Researcher: The target is a bacterial phosphoglycolate phosphatase, with this sequence: MDIRGVIFDLDGTLLDTLEDLADAANASLAHFGFPGHATNAYRYFVGEGLSILIERILPEKNRSQAEITSCMDIFLQVYGKKWDVKSKPYAGILEMLQQLQDVGLQLGILSNKPHAFTQLCVQRYFPTNTFAFIYGQREGTPKKPDPAGALEIAALMKLQPHEIVYVGDTATDMQTGNKAGMFTLGVLWGFRDRQELEINKANKIISHPSEIFTHVNRNR

The starting nanobody is: DVQLVESGGGLVQAGGSLRLSCAASGFTISSYNMYWGRQAPGKGREWVSGIMKRGGIKAYASSVKGRFTISRDNAKNTLYLQMNNLKPEDTALYYCAREENDPRHYFDYWGQGTQVTVSS

Modelled complex:
Amino acid sequence: MDIRGVIFDLDGTLLDTLEDLADAANASLAHFGFPGHATNAYRYFVGEGLSILIERILPEKNRSQAEITSCMDIFLQVYGKKWDVKSKPYAGILEMLQQLQDVGLQLGILSNKPHAFTQLCVQRYFPTNTFAFIYGQREGTPKKPDPAGALEIAALMKLQPHEIVYVGDTATDMQTGNKAGMFTLGVLWGFRDRQELEINKANKIISHPSEIFTHVNRNR
Amino acid sequence: DVQLVESGGGLVQAGGSLRLSCAASGFTISSYNMYWGRQAPGKGREWVSGIMKRGGIKAYASSVKGRFTISRDNAKNTLYLQMNNLKPEDTALYYCAREENDPRHYFDYWGQGTQVTVSS
Repeated sequence: MDIRGVIFDLDGTLLDTLEDLADAANASLAHFGFPGHATNAYRYFVGEGLSILIERILPEKNRSQAEITSCMDIFLQVYGKKWDVKSKPYAGILEMLQQLQDVGLQLGILSNKPHAFTQLCVQRYFPTNTFAFIYGQREGTPKKPDPAGALEIAALMKLQPHEIVYVGDTATDMQTGNKAGMFTLGVLWGFRDRQELEINKANKIISHPSEIFTHVNRNR
Repeated sequence: DVQLVESGGGLVQAGGSLRLSCAASGFTISSYNMYWGRQAPGKGREWVSGIMKRGGIKAYASSVKGRFTISRDNAKNTLYLQMNNLKPEDTALYYCAREENDPRHYFDYWGQGTQVTVSS
């Protein structure tokens, strides 16, 4: 199998964004007088898009569309100012990305994070031109686990899905890569655990970013 | 036809201010996420500031937070960038862009840009 491309999730895979997301979410809850959540709980709220994140954090009886919309507005205002306070790449990520580029692979990002913040995060934390294609959530495109975004990136790379490895940390990522016909690498350093990745049929589960290069290089 | 025309650039001393304008035609700016980018000589393009169609929610690159303010006037179909406390590193060609939301189009629509030069 000749791997020529890699698509990554952003939050919980390349970039540790948990604290900034949790801080903005808890600020939005506090604005409306609702209880916040422990930062670590956000590992299970994030990954399926902003509206689902907001719905999950609101008290069950306060989840009308109007309430979700209002809370989301405050979240975006806070996160828009504080998206870059505590976020950082996971250990080993920058070295791994360089190794993949050095052997000529095309790299892409597919995230359910709003597209503007996806662009900002990539620009802030990764060298210019690391990723050929960078997609967050855009209106008019289905979010993960729909494979459309992954297949769009594959077409832009001019690669078949079987030439691409999909790397992510959640069930949504495993479902996306599998539905796209890509080889799925589930990572353990992100938001979710091994059992979730196994149940969602990750093709391989890894514990350190260097294993991405090892896998890709062996399968070239 | 989608068209974006930037204006308001120029030469300014460090610490000064400029206000950039982007007149849009062929579409309604309130229906799209809009942003400003810039490109300095010998450097790649940099995303500077964006405004979401939803609620006018704004985001800023780390390098400009607290100094730049994005806004829009929907009646004039015009996007603005207020730039305060300008620094020599802000010297660049500034362009406005419409975020493309059709998955079959890879590129945002961009204007030709307006030059901002900040002297030390």

Modeller: Every structure and binding outcome here is a computational prediction, with no assay behind it.

Researcher: Numbering each chain sequentially, what does E100->W in the binder's CDR3 do?

Modeller: Computed binding goes down sharply. E100 only grazes target R138, and the mutant has no reliable modelled pose. Losing so light a contact hardly explains the drop; perhaps the bulky tryptophan disturbs the loop.

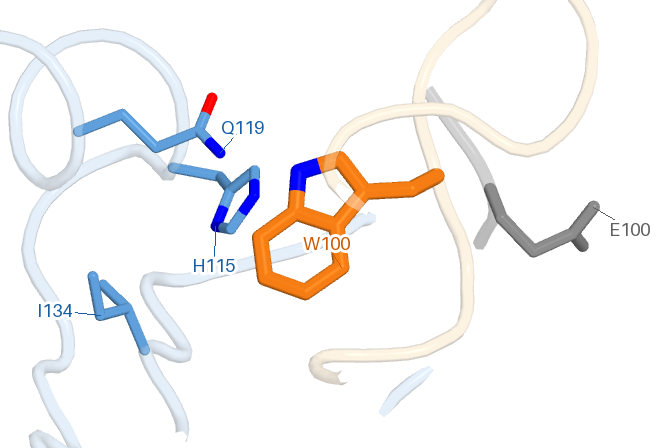
E100->W near target H115, Q119 and I134, with the old side chain gray, the new one orange and target residues blue. The close-ups each come from a single predicted structure, whose polar contacts are dashed; only those that persist from model to model count as bonds in the text.

Researcher: What about R54->T in CDR2 with Y106->G in CDR3?

Modeller: That mutant scores below the parent sequence, meaning the best design so far. Binder R54 forms a salt bridge with target D73 and a hydrogen bond to the backbone of target T69, while the short, neutral threonine holds no lasting contact. Binder Y106 rests against target L156, whereas glycine just brushes target Y135. Either loss could matter.

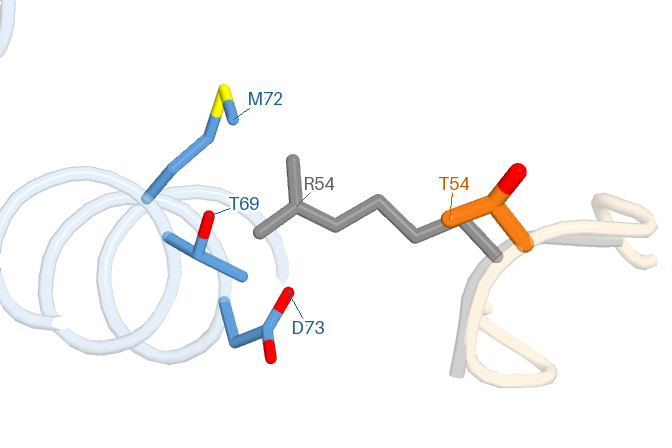
R54->T beside target T69, M72 and D73.

Researcher: And D102->G in CDR3?

Modeller: It is expected to enhance affinity, and it joins the parent sequence. The aspartate has no stable partner, but G102 makes a backbone-to-backbone hydrogen bond with target E139. Glycine's flexibility and lack of charge may let it approach this acidic loop residue. Elsewhere, binder I57 loses its packing against target D73.

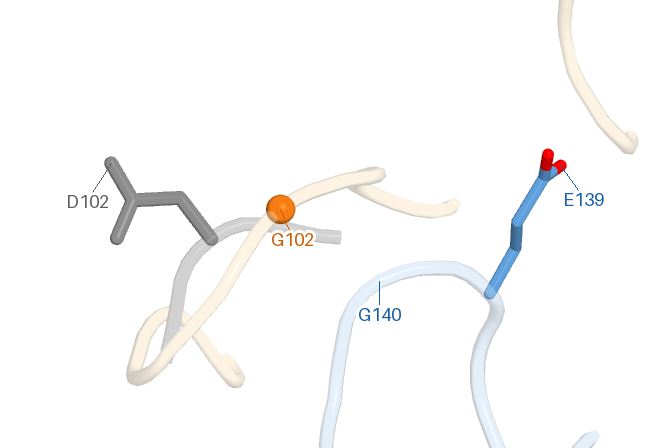
D102->G beside target E139 and G140.

Researcher: How do R54->S and I57->E fare together in CDR2?

Modeller: They are predicted to be very harmful, leaving no dependable pose. In the parent sequence, R54 engages T69, M72 and D73 on a target helix, and I57 lies against that helix's L76 and Q77. Serine cannot form the salt bridge, and glutamate puts negative charge near target D73, so both may contribute.

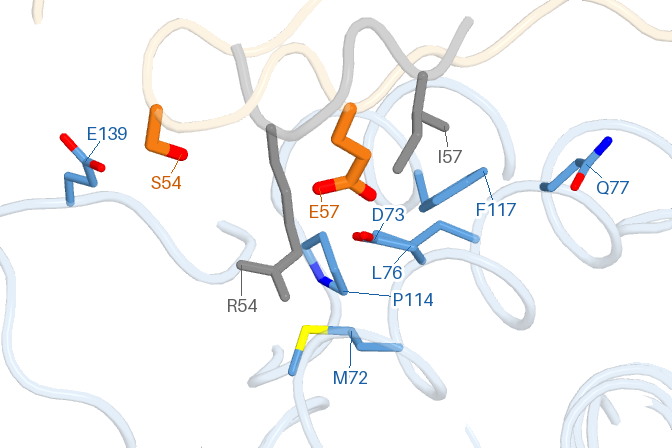
R54->S and I57->E with target residues including M72, D73, L76 and Q77.

Researcher: Suppose R54->N comes with R104->K in CDR3?

Modeller: The mutant scores far below the parent sequence and cannot be placed with confidence. Binder R104 only skims target E152, and lysine keeps its charge. Asparagine gives up the charge that pairs with target D73, making it the likelier cause, though neither change is tested alone.

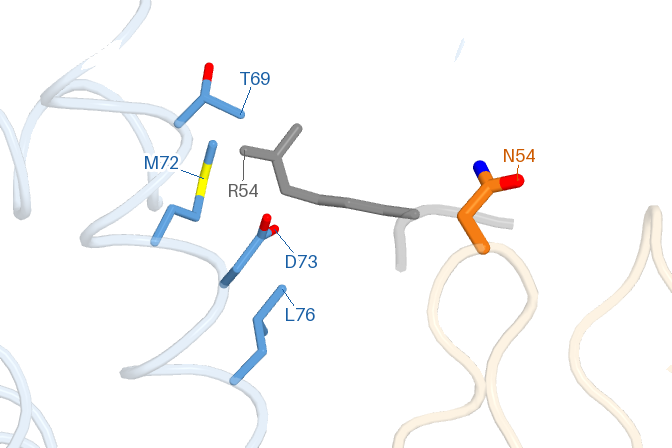
R54->N near target T69, M72, D73 and L76.

Researcher: What happens with I57->P and K58->I in CDR2?

Modeller: Computed binding goes down steeply, and the pose becomes uncertain. Binder I57 covers target L76 and Q77, while K58 scarcely reaches target G80. Proline might distort the backbone supporting that packing, but its effect cannot be separated from the loss of lysine.

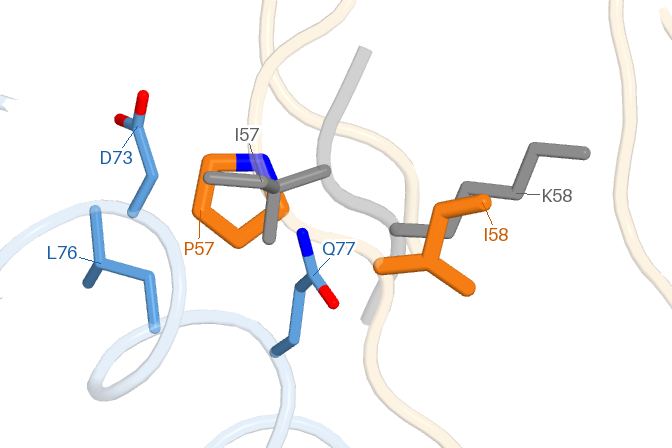
I57->P and K58->I near target D73, L76 and Q77.

Researcher: And P103->S in CDR3?

Modeller: It is predicted to be harmless but no help, so it is not kept. Proline lightly touches target G140 and T141, and serine finds no steady partner. Binder I57 also loses target Q77, and binder D108 loses its salt bridge to target R138, suggesting that neither contact is essential.

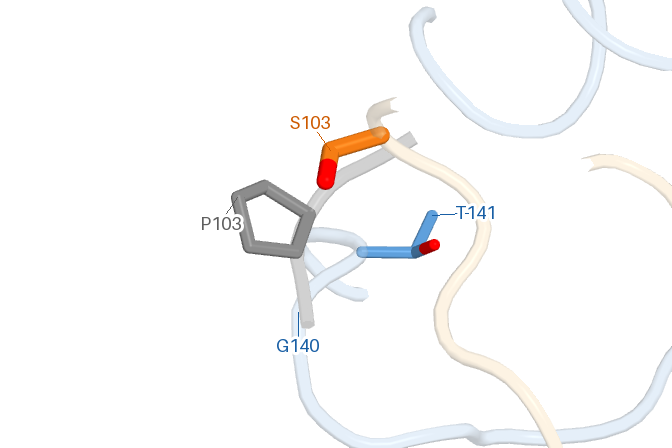
P103->S beside target G140 and T141.

Researcher: What about P103->N?

Modeller: It scores level with the parent sequence, so proline stays. Asparagine merely brushes target T141 and E152, and the same I57 and D108 contacts disappear. Small polar side chains seem to add little here.

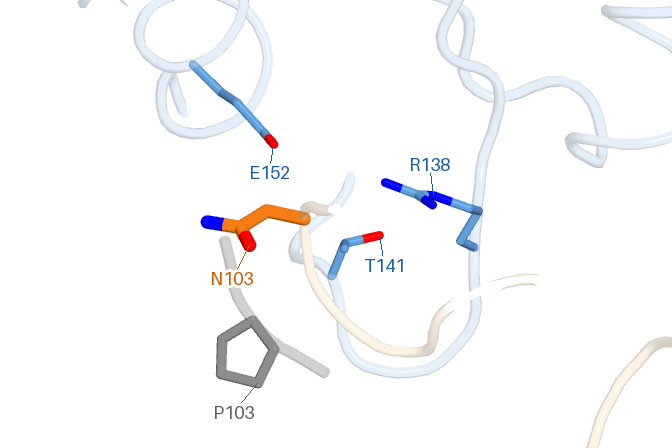
P103->N near target R138, T141 and E152, with the old binder laid onto the new pose.

Researcher: What if M52->F in CDR2 accompanies G102->D?

Modeller: Computed binding is about unchanged, and the parent sequence stands. Methionine packs against target L76 and F117, phenylalanine against target A116 and F117. Restoring aspartate removes the backbone bond to target E139. Since G102 helps on its own, the aromatic ring may be offsetting its loss, but no mutant isolates that.

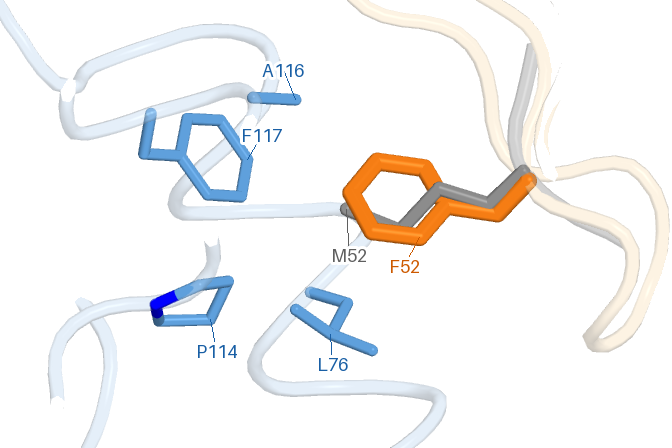
M52->F among target L76, P114, A116 and F117.

Researcher: How does Y106->F do?

Modeller: It is predicted to be harmless, without a gain, so tyrosine remains. Both rings lie against target Y135 and E152, although a hydrogen bond from the binder backbone to target R138 is lost. The hydroxyl appears dispensable.

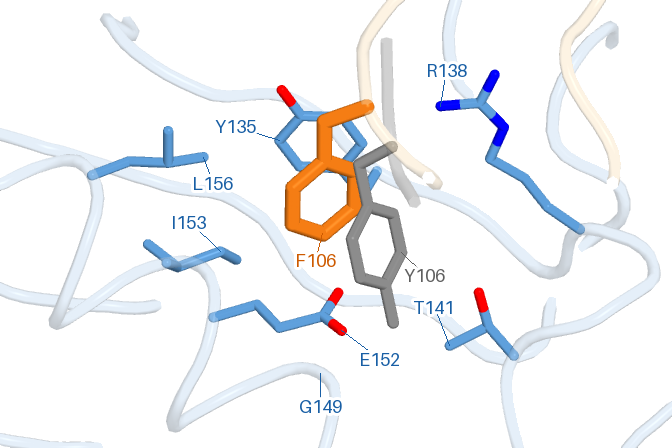
Y106->F with target residues including Y135, R138, E152 and L156.

Researcher: And R54->Y with Y106->W?

Modeller: The pair is expected to reduce affinity greatly, and no trustworthy pose emerges. Tyrosine cannot replace arginine's salt bridge to target D73, and tryptophan may be too large for the space Y106 occupies against target Y135 and E152. Either could be responsible.

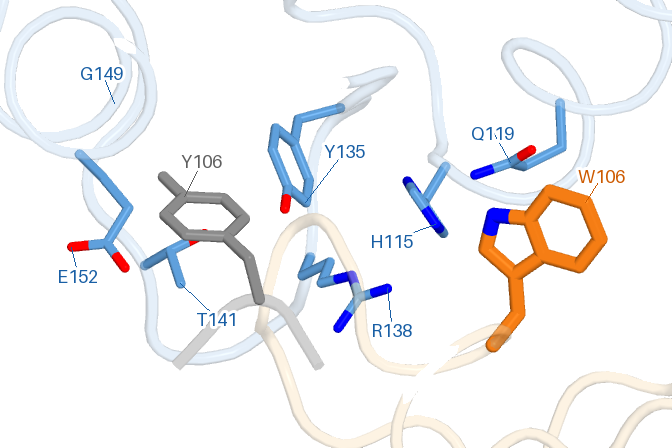
Y106->W near target residues including Y135, R138 and E152, with the mutant laid onto the earlier design's pose.

Researcher: What of E100->W plus D108->W, both in CDR3?

Modeller: This mutant scores far below the parent sequence, with no settled pose. Binder E100 grazes target R138 and E139, and D108 forms a salt bridge with target R138. E100->W is already very harmful alone in the starting design, so this says little about position 108.

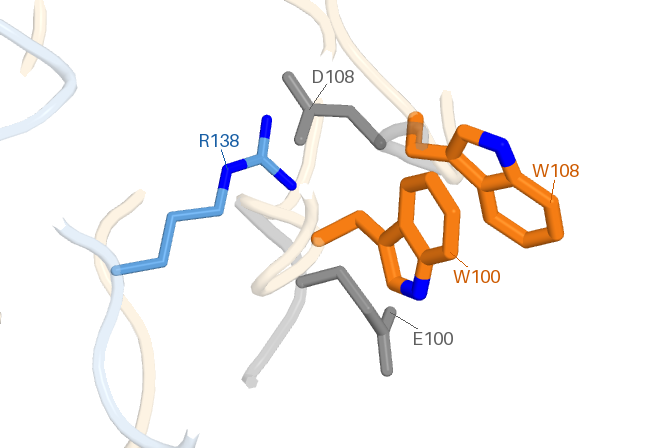
E100->W and D108->W near target R138, with the mutant laid onto the earlier design's pose.

Researcher: How about N101->G with P103->I in the same loop?

Modeller: Computed binding goes up, and both changes are carried forward. N101 packs against target E139, whereas glycine only skims target R138, E139 and T141. Position 103 trades faint contact with target G140 and T141 for faint contact with target E152. These contacts do not explain the gain; the loop may simply bend more freely.

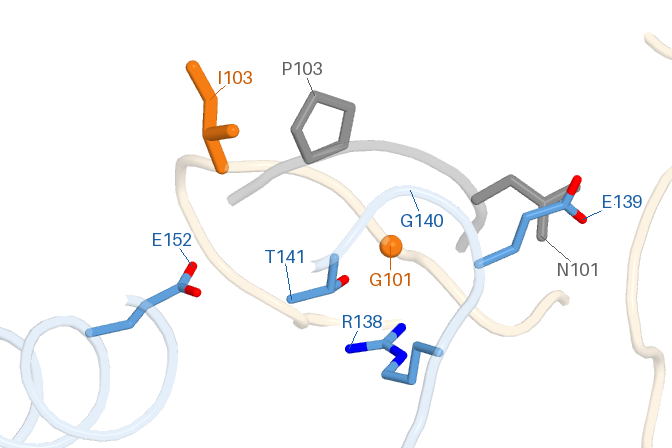
N101->G and P103->I near target R138, E139, G140, T141 and E152.

Researcher: And G55->A in CDR2 with R104->G?

Modeller: Together they are predicted to be helpful, and both enter the parent sequence. Neither old residue holds a persistent contact. Now A55 brushes target D73, and G104 brushes target E152. Alanine might steady CDR2, or glycine might let CDR3 sit closer, but such light contacts leave the cause open.

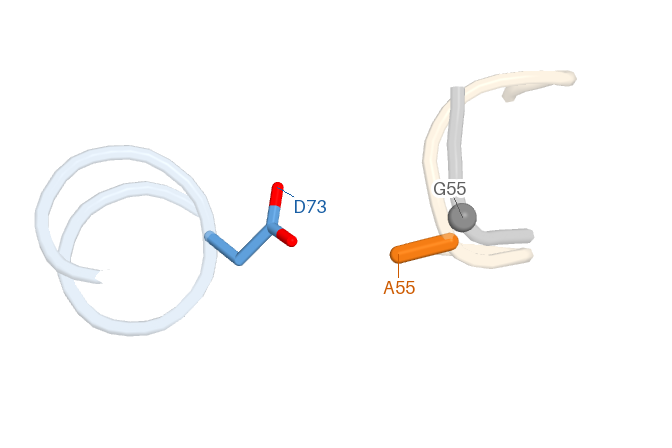
G55->A beside target D73.

Researcher: What does Y106->P do?

Modeller: It is expected to enhance affinity and is kept. Tyrosine rests on target Y135, while proline hydrogen-bonds to that strand residue through its own backbone and packs against target L156. Binder I103 gains packing with target A148, and binder F107 with target L156. Proline may hold CDR3 in a shape that brings these nonpolar side chains against the target helix.

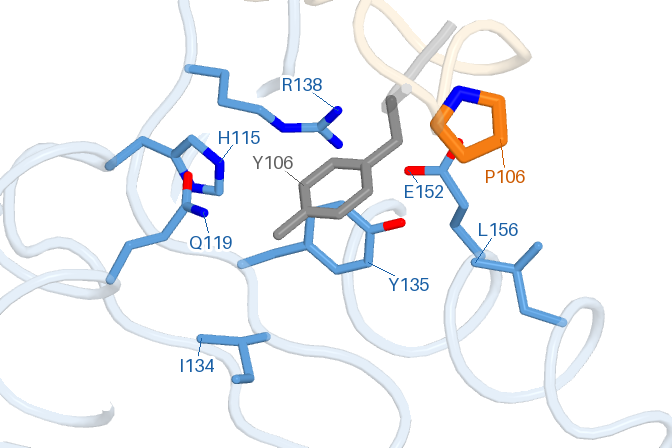
Y106->P with target residues including Y135, R138, E152 and L156.

Researcher: And K53->R with I57->V in CDR2?

Modeller: Computed binding stays about the same, so neither is adopted. Arginine keeps lysine's salt bridge to target E139 and adds packing there, while valine covers target L76 and Q77 as isoleucine does. Preserving charge and branched, nonpolar character seems sufficient.

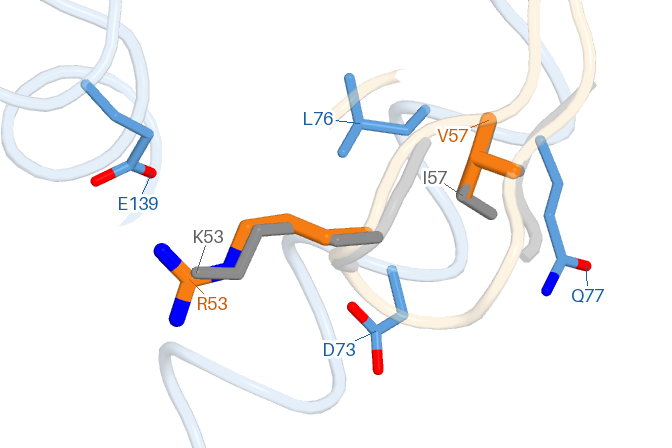
K53->R and I57->V near target D73, L76, Q77 and E139.

Researcher: Which design ranks highest overall?

Modeller: The one carrying G55->A, N101->G, D102->G, P103->I, R104->G and Y106->P. It scores far above the start and has a confidently predicted interface. Its sequence is: DVQLVESGGGLVQAGGSLRLSCAASGFTISSYNMYWGRQAPGKGREWVSGIMKRAGIKAYASSVKGRFTISRDNAKNTLYLQMNNLKPEDTALYYCAREEGGIGHPFDYWGQGTQVTVSS

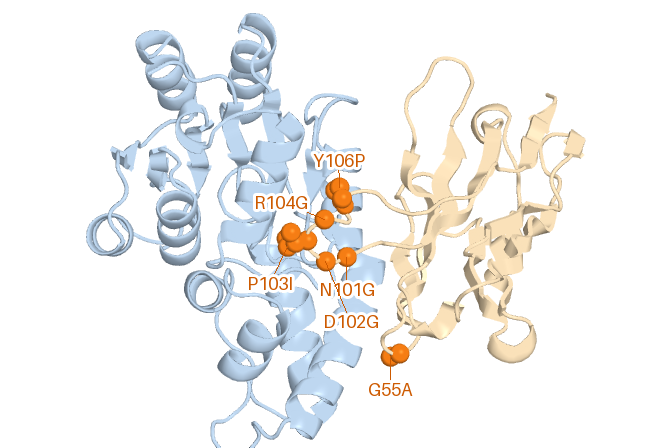
The whole final complex, with the target pale blue, the binder pale orange and side chains that differ from the start as orange spheres.

Researcher: What does this target want from a binder?

Modeller: The predictions favor a CDR3 that presents its backbone. In the final model, binder G102 hydrogen-bonds to target E139 and T141, G104 to target E152, H105 to target R138, and P106 to target Y135. Nonpolar side chains flank these bonds, with I103 against target P142 and A148, and P106 and F107 against target L156.

In CDR2, they favor arginine at 54 for target D73, a positive charge at 53 for target E139, a branched nonpolar residue at 57 for target L76, and a hydrophobic one at 52 for target F117. The framework, never varied here, also makes contacts: W47 lies against target A116, Q119 and L120, while S62 and K65 engage target D84.

The predictions argue against tryptophan at binder position 100. On the weaker evidence of paired changes, they also discourage replacing R54 or putting glutamate or proline at 57.